The chemical problem at this site is that hydrophobic helix faces sit beside strands with exposed backbone, so a binder has to cover nonpolar side chains while satisfying the polar groups around them. The target is an excisionase family DNA binding domain protein from Actinomycetes.

Target sequence: MGATERDVLFANEVNQRQAQELIGLLSGRNARFTAESDGGGAARQVPAELSGLIAKLVHAVARGQAVTVTTMPEELTTTAAAQLLGISRPTLMRKVNAGEIPSRKVGAHTRLRTEDVLRERRERRQRQLAALDELRDLEEF

The starting minibinder, 67 residues long: VVLAVDGDPVVVSVPENGRLRLSFTNEDGRVLRLTFRRRVRDGIVRLTITFEADDGRSLTLPFTFRH

The two are predicted to dock like this:
Amino acid sequence: MGATERDVLFANEVNQRQAQELIGLLSGRNARFTAESDGGGAARQVPAELSGLIAKLVHAVARGQAVTVTTMPEELTTTAAAQLLGISRPTLMRKVNAGEIPSRKVGAHTRLRTEDVLRERRERRQRQLAALDELRDLEEF
Amino acid sequence: VVLAVDGDPVVVSVPENGRLRLSFTNEDGRVLRLTFRRRVRDGIVRLTITFEADDGRSLTLPFTFRH
């Protein structure tokens, strides 16, 4: 039911060469790419982070590094979202009701976009890492 | 679909049995086109990510997921 599935690609020799040939187009000066939808078929809003990820993806393939892809539904139930965040459903609902995580109603049910939940998970991890860095600095004195 | 490299996941919404096409233009005006294609059949999800440069070079990365 709504299972998260995962595949890991190890680039073969052909993929590595093809990726190496594409790197020149990416300009290795940390230049940012402008992502545009072609407008063919259903146009979708592109997350701002995608251009950076694509550059990382091509460089990882060129180096023979593993690439992990996970399938998830585009929207999650509150139960699934709480599980992904590692918190209780009541705790999740408090955050939703406070406007800390975007949500929408589908009938009587609350749904959260997977990208919003993953962004919250990343931000929580970053806050935890920042707190640990502060403690480490104090201990070194 | 969620893509992660070095643990920083990004959600890419690809229609079931459809595709998403993107164009990236670098600072020099060179264009790289990407196609995400997602097919679902018999409980198997196939995702391909195809990169096509404006000079004809390409790279296709296939992924397969099972229940």

All structures here are computed rather than measured, and each effect on binding is a judgement drawn from how a structure prediction model rates the interface. Every round applies its replacements to the working design, meaning the best one so far.

## Round 1: L3Y and F63N

With L3Y and F63N, computed binding goes down. In the starting design, binder Leu3 rests on target Leu53 and Val69, while binder Phe63 covers target Asp7, Leu9, Val67 and Val69. The variant cannot be placed reliably, so its contacts are unknown. Adding polar groups to two largely hydrophobic contacts is a plausible cause, and neither replacement is kept.

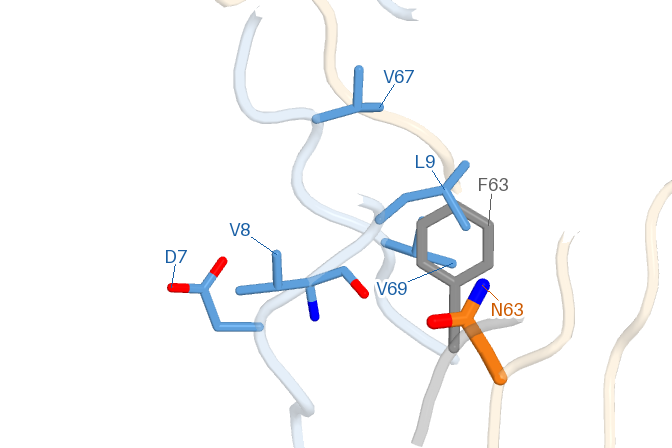
F63N beside target Asp7, Leu9, Val67 and Val69, with the old side chain gray, the new one orange and target residues blue. Here and below, any dashes link polar atoms that lie close in one sampled model; the text goes by what most predictions agree on, which may be fewer bonds.

## Round 2: L3I and F65Y

L3I with F65Y leaves computed binding about where it was. Binder Ile3 keeps target Leu53 but loses Val69. Binder Tyr65 retains the phenylalanine's contacts with target Glu5, Arg6, Asp7, Val69 and Thr71, and adds Thr70. The shared aromatic ring probably does the useful work, and the working design stays as it is.

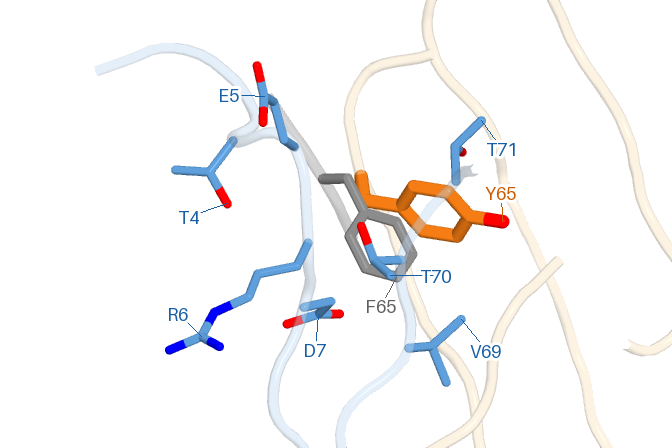
F65Y among target Glu5, Arg6, Asp7, Val69, Thr70 and Thr71.

## Round 3: L3Y and P15I

The variant carrying L3Y and P15I is predicted to bind more weakly and is dropped. Binder Pro15 lies in a loop without consistent target contact, and the new complex is too uncertain to interpret. Both variants containing Tyr3 fare badly, suggesting that it fits poorly against target Leu53 and Val69, though neither isolates it.

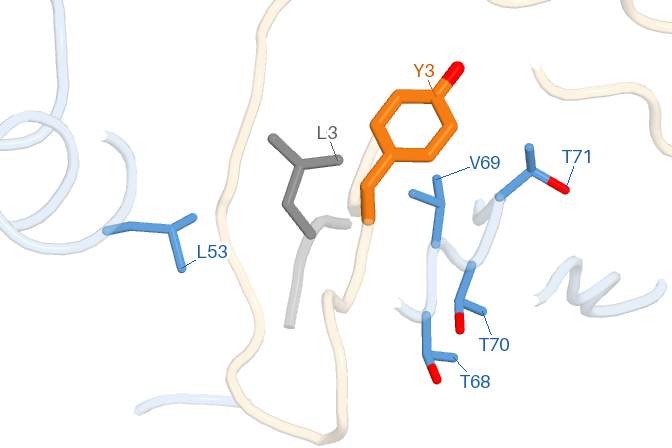
L3Y near target Leu53, Thr68 and Val69, with the variant overlaid on the earlier design's pose.

## Round 4: L22Y and F24W

L22Y and F24W make no real difference to predicted binding. On the binder's third strand, Tyr22 settles against target Ala35, Val46 and Leu50, where leucine makes only glancing contact. Binder Trp24 keeps target Phe33 and Ile54, loses Ala35 and adds Leu26, Ala31 and Ser51. The larger rings fit but bring no evident benefit, so neither is adopted.

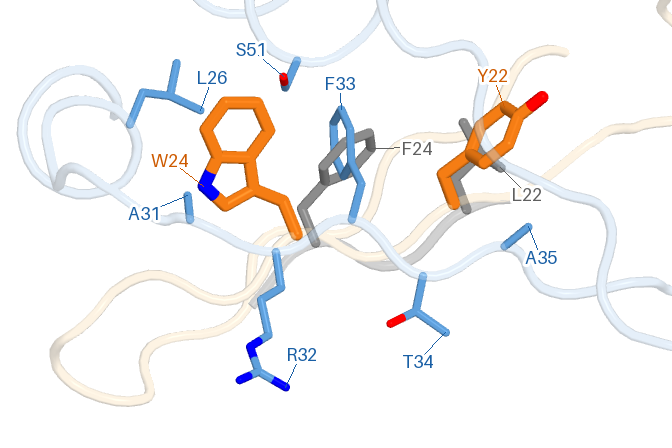
F24W and L22Y with target Leu26, Ala31, Phe33, Ala35 and Ser51.

## Round 5: L3I and L20K

Computed binding holds steady with L3I and L20K. This time binder Ile3 preserves both of leucine's target partners, Leu53 and Val69. Binder Leu20 has no lasting contact, and the lysine only grazes target Asp38, without forming a salt bridge. The starting design remains the working design.

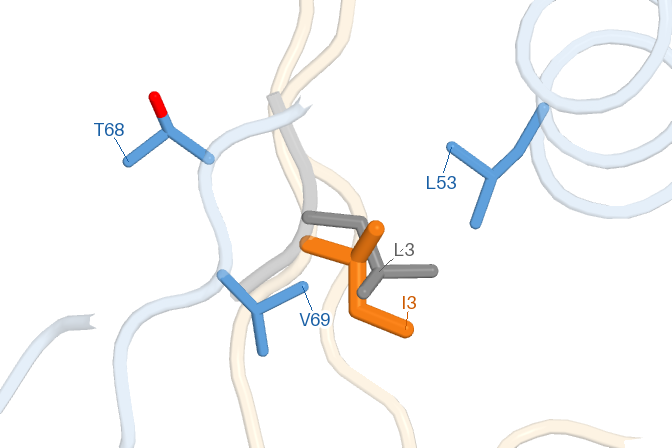
L3I next to target Leu53, Thr68 and Val69.

## Round 6: F24M and T25W

Pairing F24M with T25W gives much the same predicted binding, and the pair is set aside. Binder Met24 stays on target Phe33 but trades Ala35 and Ile54 for Leu26. Binder Trp25 lies against target Thr34, while its backbone hydrogen bond moves from Thr34 to Arg32. Strand pairing uses main-chain atoms, which may explain why such a different side chain is tolerated.

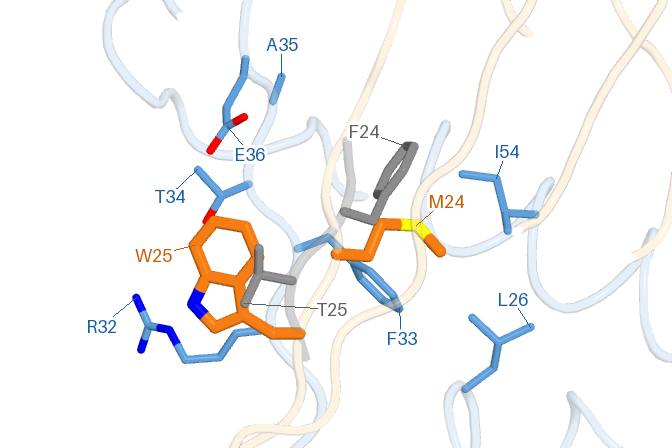
F24M and T25W alongside target Leu26, Arg32, Phe33, Thr34 and Ile54.

## Round 7: T25S and L32V

After T25S and L32V, computed binding is essentially unchanged. The backbone of binder Ser25 also pairs with target Arg32 in place of Thr34. On the binder's fourth strand, Val32 keeps leucine's contact with target Leu25 and adds Leu26, so a smaller aliphatic group seems adequate. Neither replacement is carried forward.

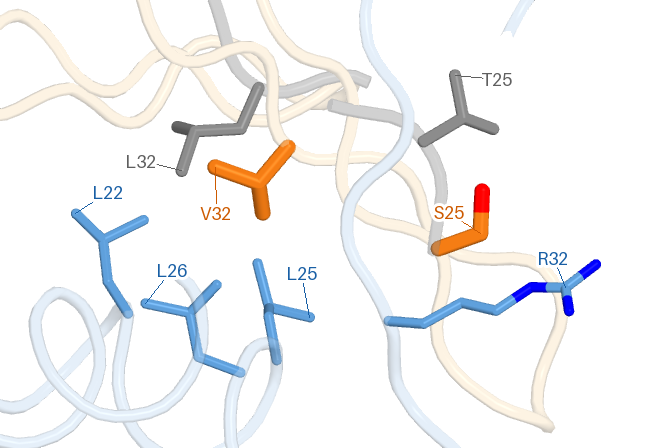
L32V and T25S with target Leu22, Leu25, Leu26 and Arg32.

## Round 8: F51I and L59W

F51I and L59W send computed binding sharply down and are discarded. In the working design, binder Phe51 meets target Leu22, Leu57 and Val58, and binder Leu59 nestles among target Asn15, Gln18, Ala19, Leu22 and Val61. No dependable arrangement emerges for the variant. Removing one ring while adding a bulkier one nearby may spoil the fit against these helices, but the effects cannot be separated.

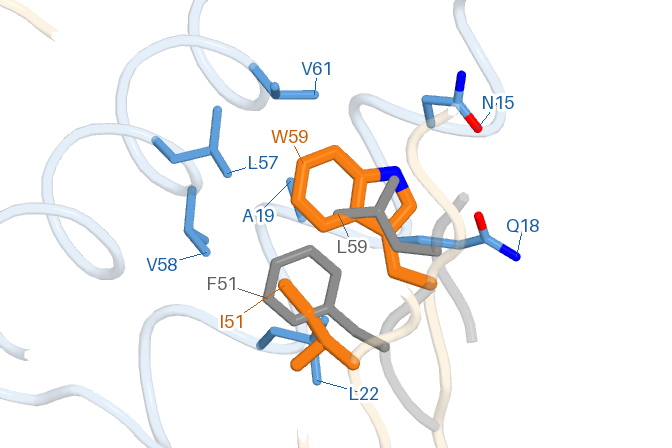
L59W and F51I against target Asn15, Gln18, Ala19, Leu22, Leu57, Val58 and Val61.

## Round 9: T25V and L34F

The T25V and L34F variant is predicted to bind about as tightly as the working design, which stays. Binder Val25 shows the same backbone switch from target Thr34 to Arg32. Binder Phe34 keeps leucine's contact with target Ile54 and also reaches Phe33, but once again extra aromatic surface brings no apparent advantage.

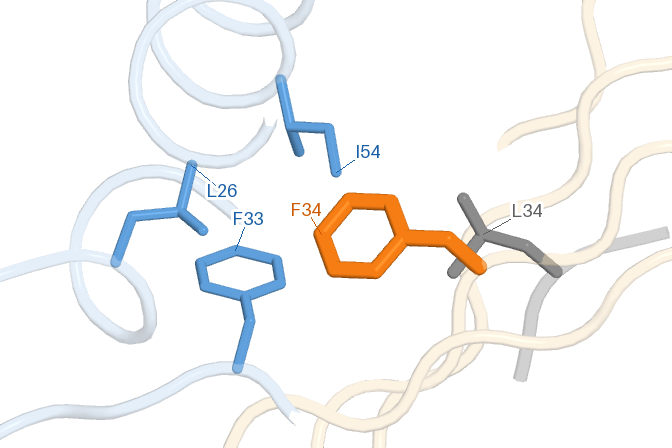
L34F near target Leu26, Phe33 and Ile54.

## Round 10: L32I and D54E

Predicted binding hardly moves with L32I and D54E, so neither is retained. Binder Ile32 touches target Leu26 as well as Leu25, as valine does, and binder loop position 54 has no steady partner with either acid. Elsewhere, binder Ala4 takes over from Val2 in pairing with target Thr70, suggesting that the first strand can slide along its partner.

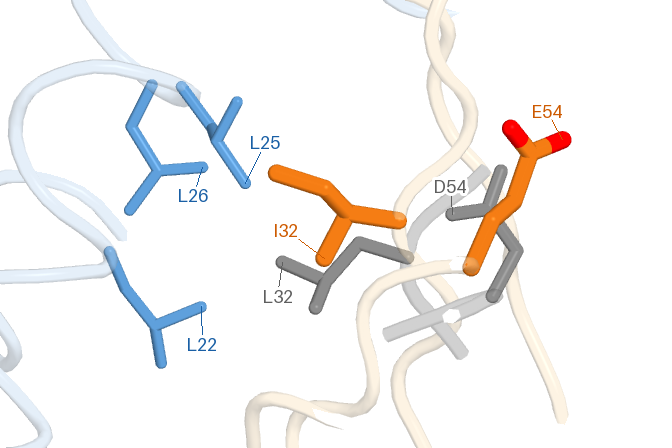
L32I and D54E, shown with target Leu22, Leu25 and Leu26.

## Round 11: V10A and L34V

With V10A and L34V, computed binding goes up, and both enter the working design. Binder Ala10, on the second strand, touches the same target residues as valine: Glu49, Leu50 and Leu53. Binder position 34 moves from target Ile54 to Phe33. Smaller side chains may let the sheet seat more comfortably, but the contacts do not clearly explain the gain or assign it to either replacement.

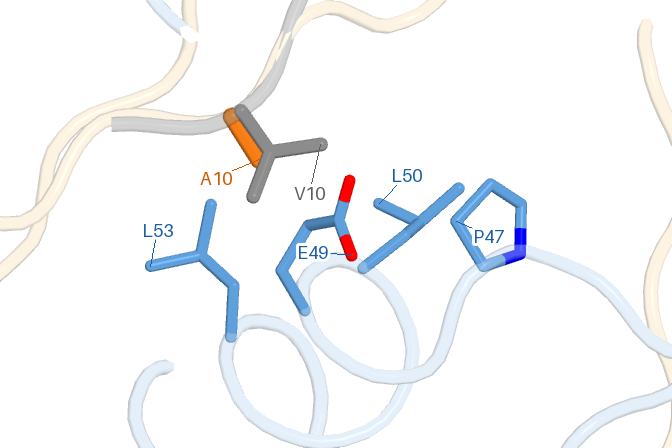
V10A facing target Pro47, Glu49, Leu50 and Leu53.

## Round 12: S23L and F63N

S23L and F63N weaken predicted binding and are left behind. Binder Ser23 by now hydrogen bonds with target Thr34, whereas Leu23 simply leans on Glu36. Binder Asn63 only brushes target Leu9 and Val69, giving up the ring's broad coverage. Both variants with Asn63 lose ground, which points to a need for hydrophobic bulk there, although the lost strand pairing could also matter.

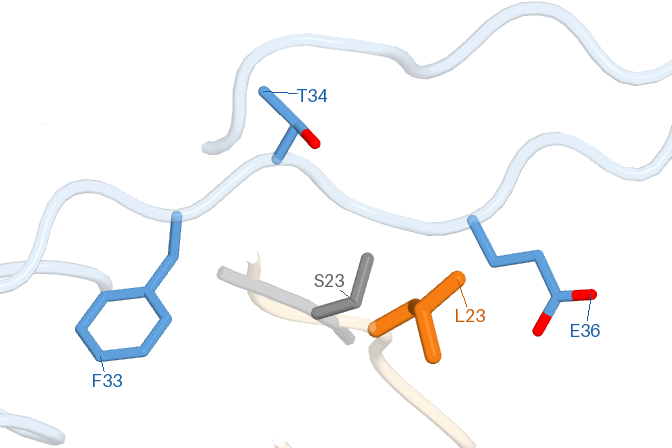
S23L beside target Phe33, Thr34 and Glu36.

## Round 13: D6N and S13P

The design with D6N and S13P is predicted to bind more tightly and becomes the working design. Neither original loop residue has a steady target contact. Binder Asn6 now hydrogen bonds with target Lys56 and the backbone of Thr68, while binder Pro13 just skims target Leu50. An amide can donate a hydrogen bond to backbone where a carboxylate cannot, and proline may stiffen its loop, so either could contribute.

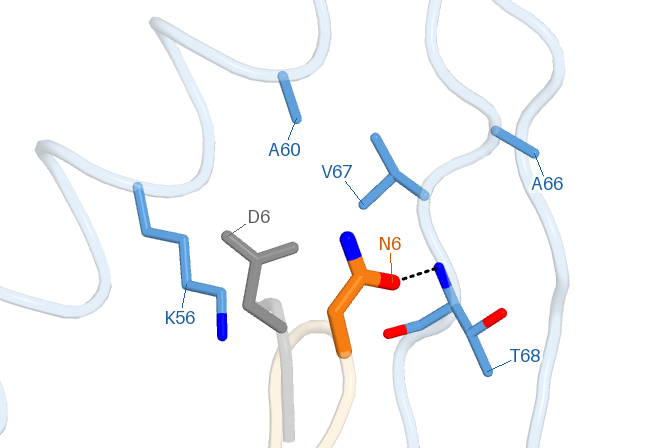
D6N near target Lys56, Val67 and Thr68, with the old binder overlaid on the new pose.

## Round 14: N26V and F65L

N26V and F65L produce no clear shift in computed binding and are not kept. Binder Val26 exchanges asparagine's hydrogen bond to the backbone of target Leu25 for nonpolar contact with Leu26. Binder Leu65 holds target Glu5, Arg6 and Val69, loses Asp7 and Thr71, and gains backbone pairing with Arg6. A sizeable aliphatic group can apparently stand in for the ring.

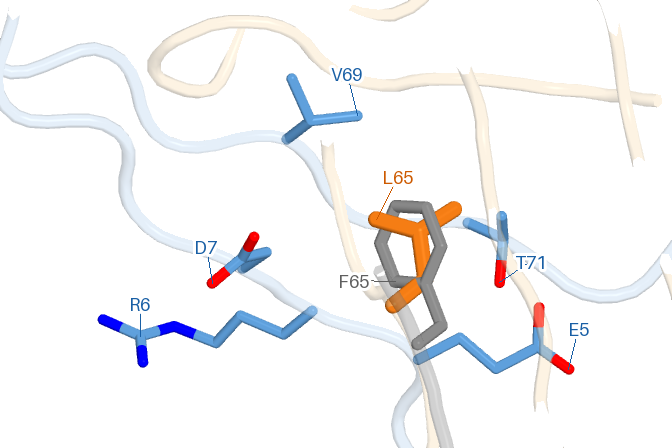
F65L among target Glu5, Arg6, Asp7, Val69 and Thr71.

## Round 15: V1M and F24R

V1M and F24R raise computed binding, and both join the working design. Binder position 1 only grazes target Thr71 and Glu74, before and after. Binder Arg24 keeps the phenylalanine's contacts with target Leu26, Ala31 and Phe33, drops Arg32, and hydrogen bonds to the backbone of Leu25 and Ser27.

Arginine offers a nonpolar stem and a tip suited to backbone carbonyls, making it the likelier contributor, though it is not tested alone. Binder Asp8 also switches its salt bridge from target Lys56 to Arg121.

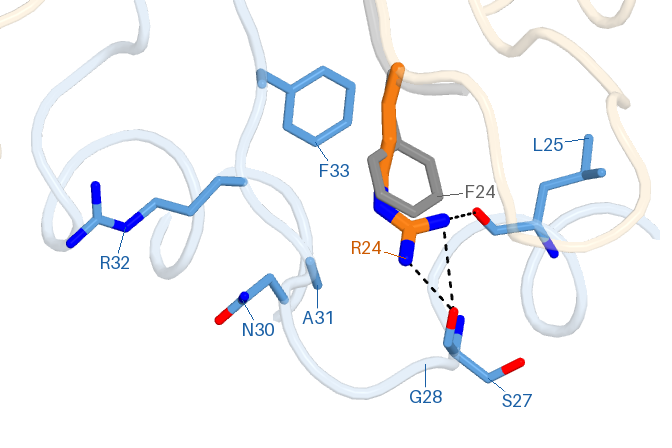
F24R with target Leu25, Ser27, Ala31 and Phe33.

## Round 16: D8K and F65S

Combining D8K with F65S lowers computed binding, so the working design stands. Binder Lys8 still touches target Lys56 but loses aspartate's salt bridge to Arg121, putting positive charge near basic residues. Binder Ser65 retains only target Glu5 from the ring's broad footprint. Either the charge reversal or the lost packing could account for the decline.

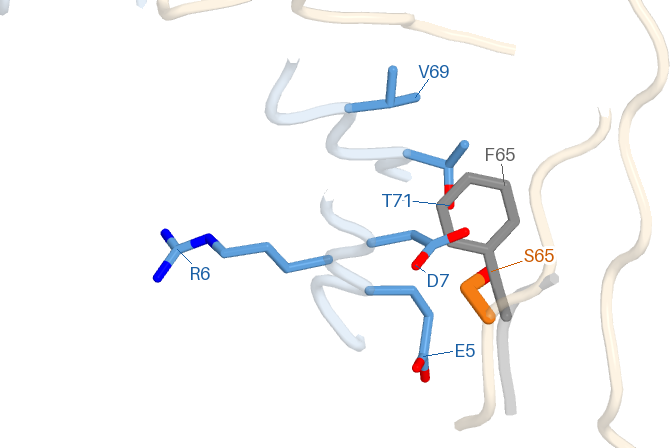
F65S beside target Glu5, Arg6, Asp7, Val69 and Thr71.

## Round 17: R21E and F51M

With R21E and F51M, predicted binding stays level, and neither is adopted. Binder Glu21 keeps arginine's backbone pairing with target Glu36 despite the opposite charge. Binder Met51 touches only target Val58, where phenylalanine also reaches Leu22, Ile54 and Leu57. The contacts do not explain why that loss costs so little.

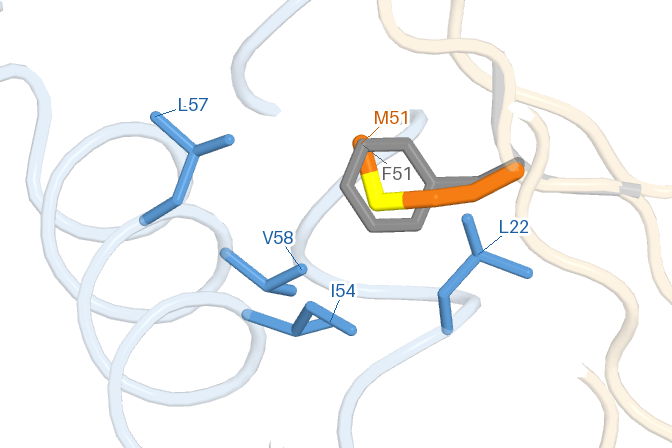
F51M near target Leu22, Ile54, Leu57 and Val58.

## Round 18: L3I and R57N

L3I and R57N leave computed binding about the same and are not carried forward. Binder Ile3 keeps target Val69 and swaps Thr71 for Leu53. Binder Asn57 hydrogen bonds to the backbone of target Gln18, where arginine uses that of Glu21, so one polar contact seems to substitute for another.

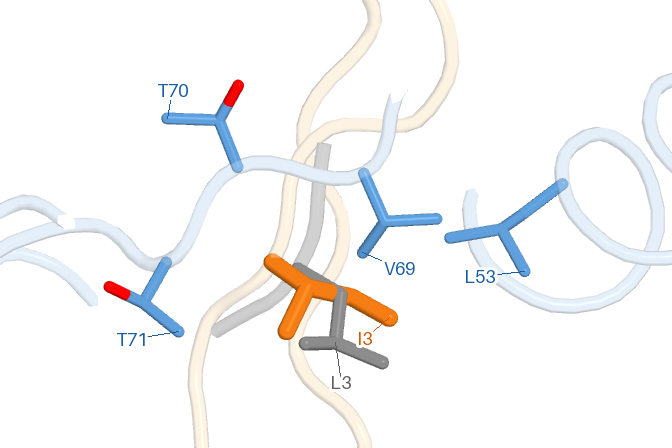
L3I against target Leu53, Val69, Thr70 and Thr71.

## What this target wants from a binder

The best design overall is the one from round 15. It carries V1M, D6N, V10A, S13P, F24R and L34V, and is predicted to bind far more tightly than the start, with a confidently modelled interface.

Its sequence: MVLAVNGDPAVVPVPENGRLRLSRTNEDGRVLRVTFRRRVRDGIVRLTITFEADDGRSLTLPFTFRH

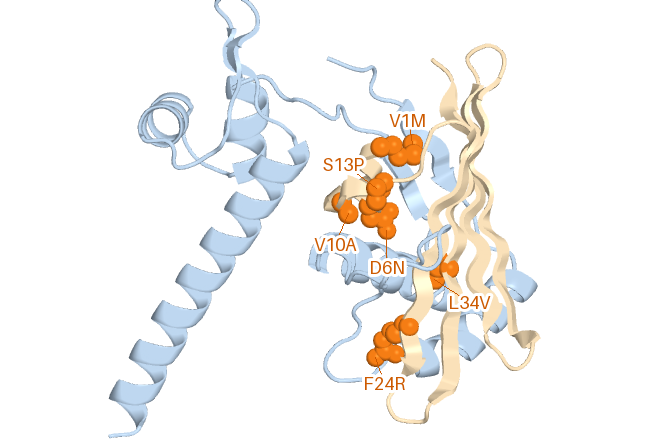
The whole final complex, with the target pale blue, the binder pale orange and side chains that differ from the start as orange spheres.

The predictions favor a sheet that pairs with the target's backbone and lays hydrophobic side chains over its helices and strands. Binder Val2, Ala4 and Asn6 pair with target Met72, Thr70 and Thr68, while binder Arg21 and Ser23 pair with target Glu36 and Thr34. For packing, the favored binder residues are leucine or isoleucine at 3, an aliphatic group at 32, phenylalanine or methionine at 51, leucine at 59, phenylalanine at 63, and an aromatic or leucine at 65. Binder Leu61 also lies in this surface but is never varied.

The predicted gains come with small residues at binder positions 10 and 34, asparagine at 6 alongside proline at 13, and arginine at 24 alongside methionine at 1. Aspartate at 8 suits the nearby basic target residues. The predictions argue against tyrosine at 3, small polar groups at 63 or 65, lysine at 8, leucine at 23, and isoleucine at 51 combined with tryptophan at 59. Because every replacement is tried with a partner, these preferences remain inferences from pairs.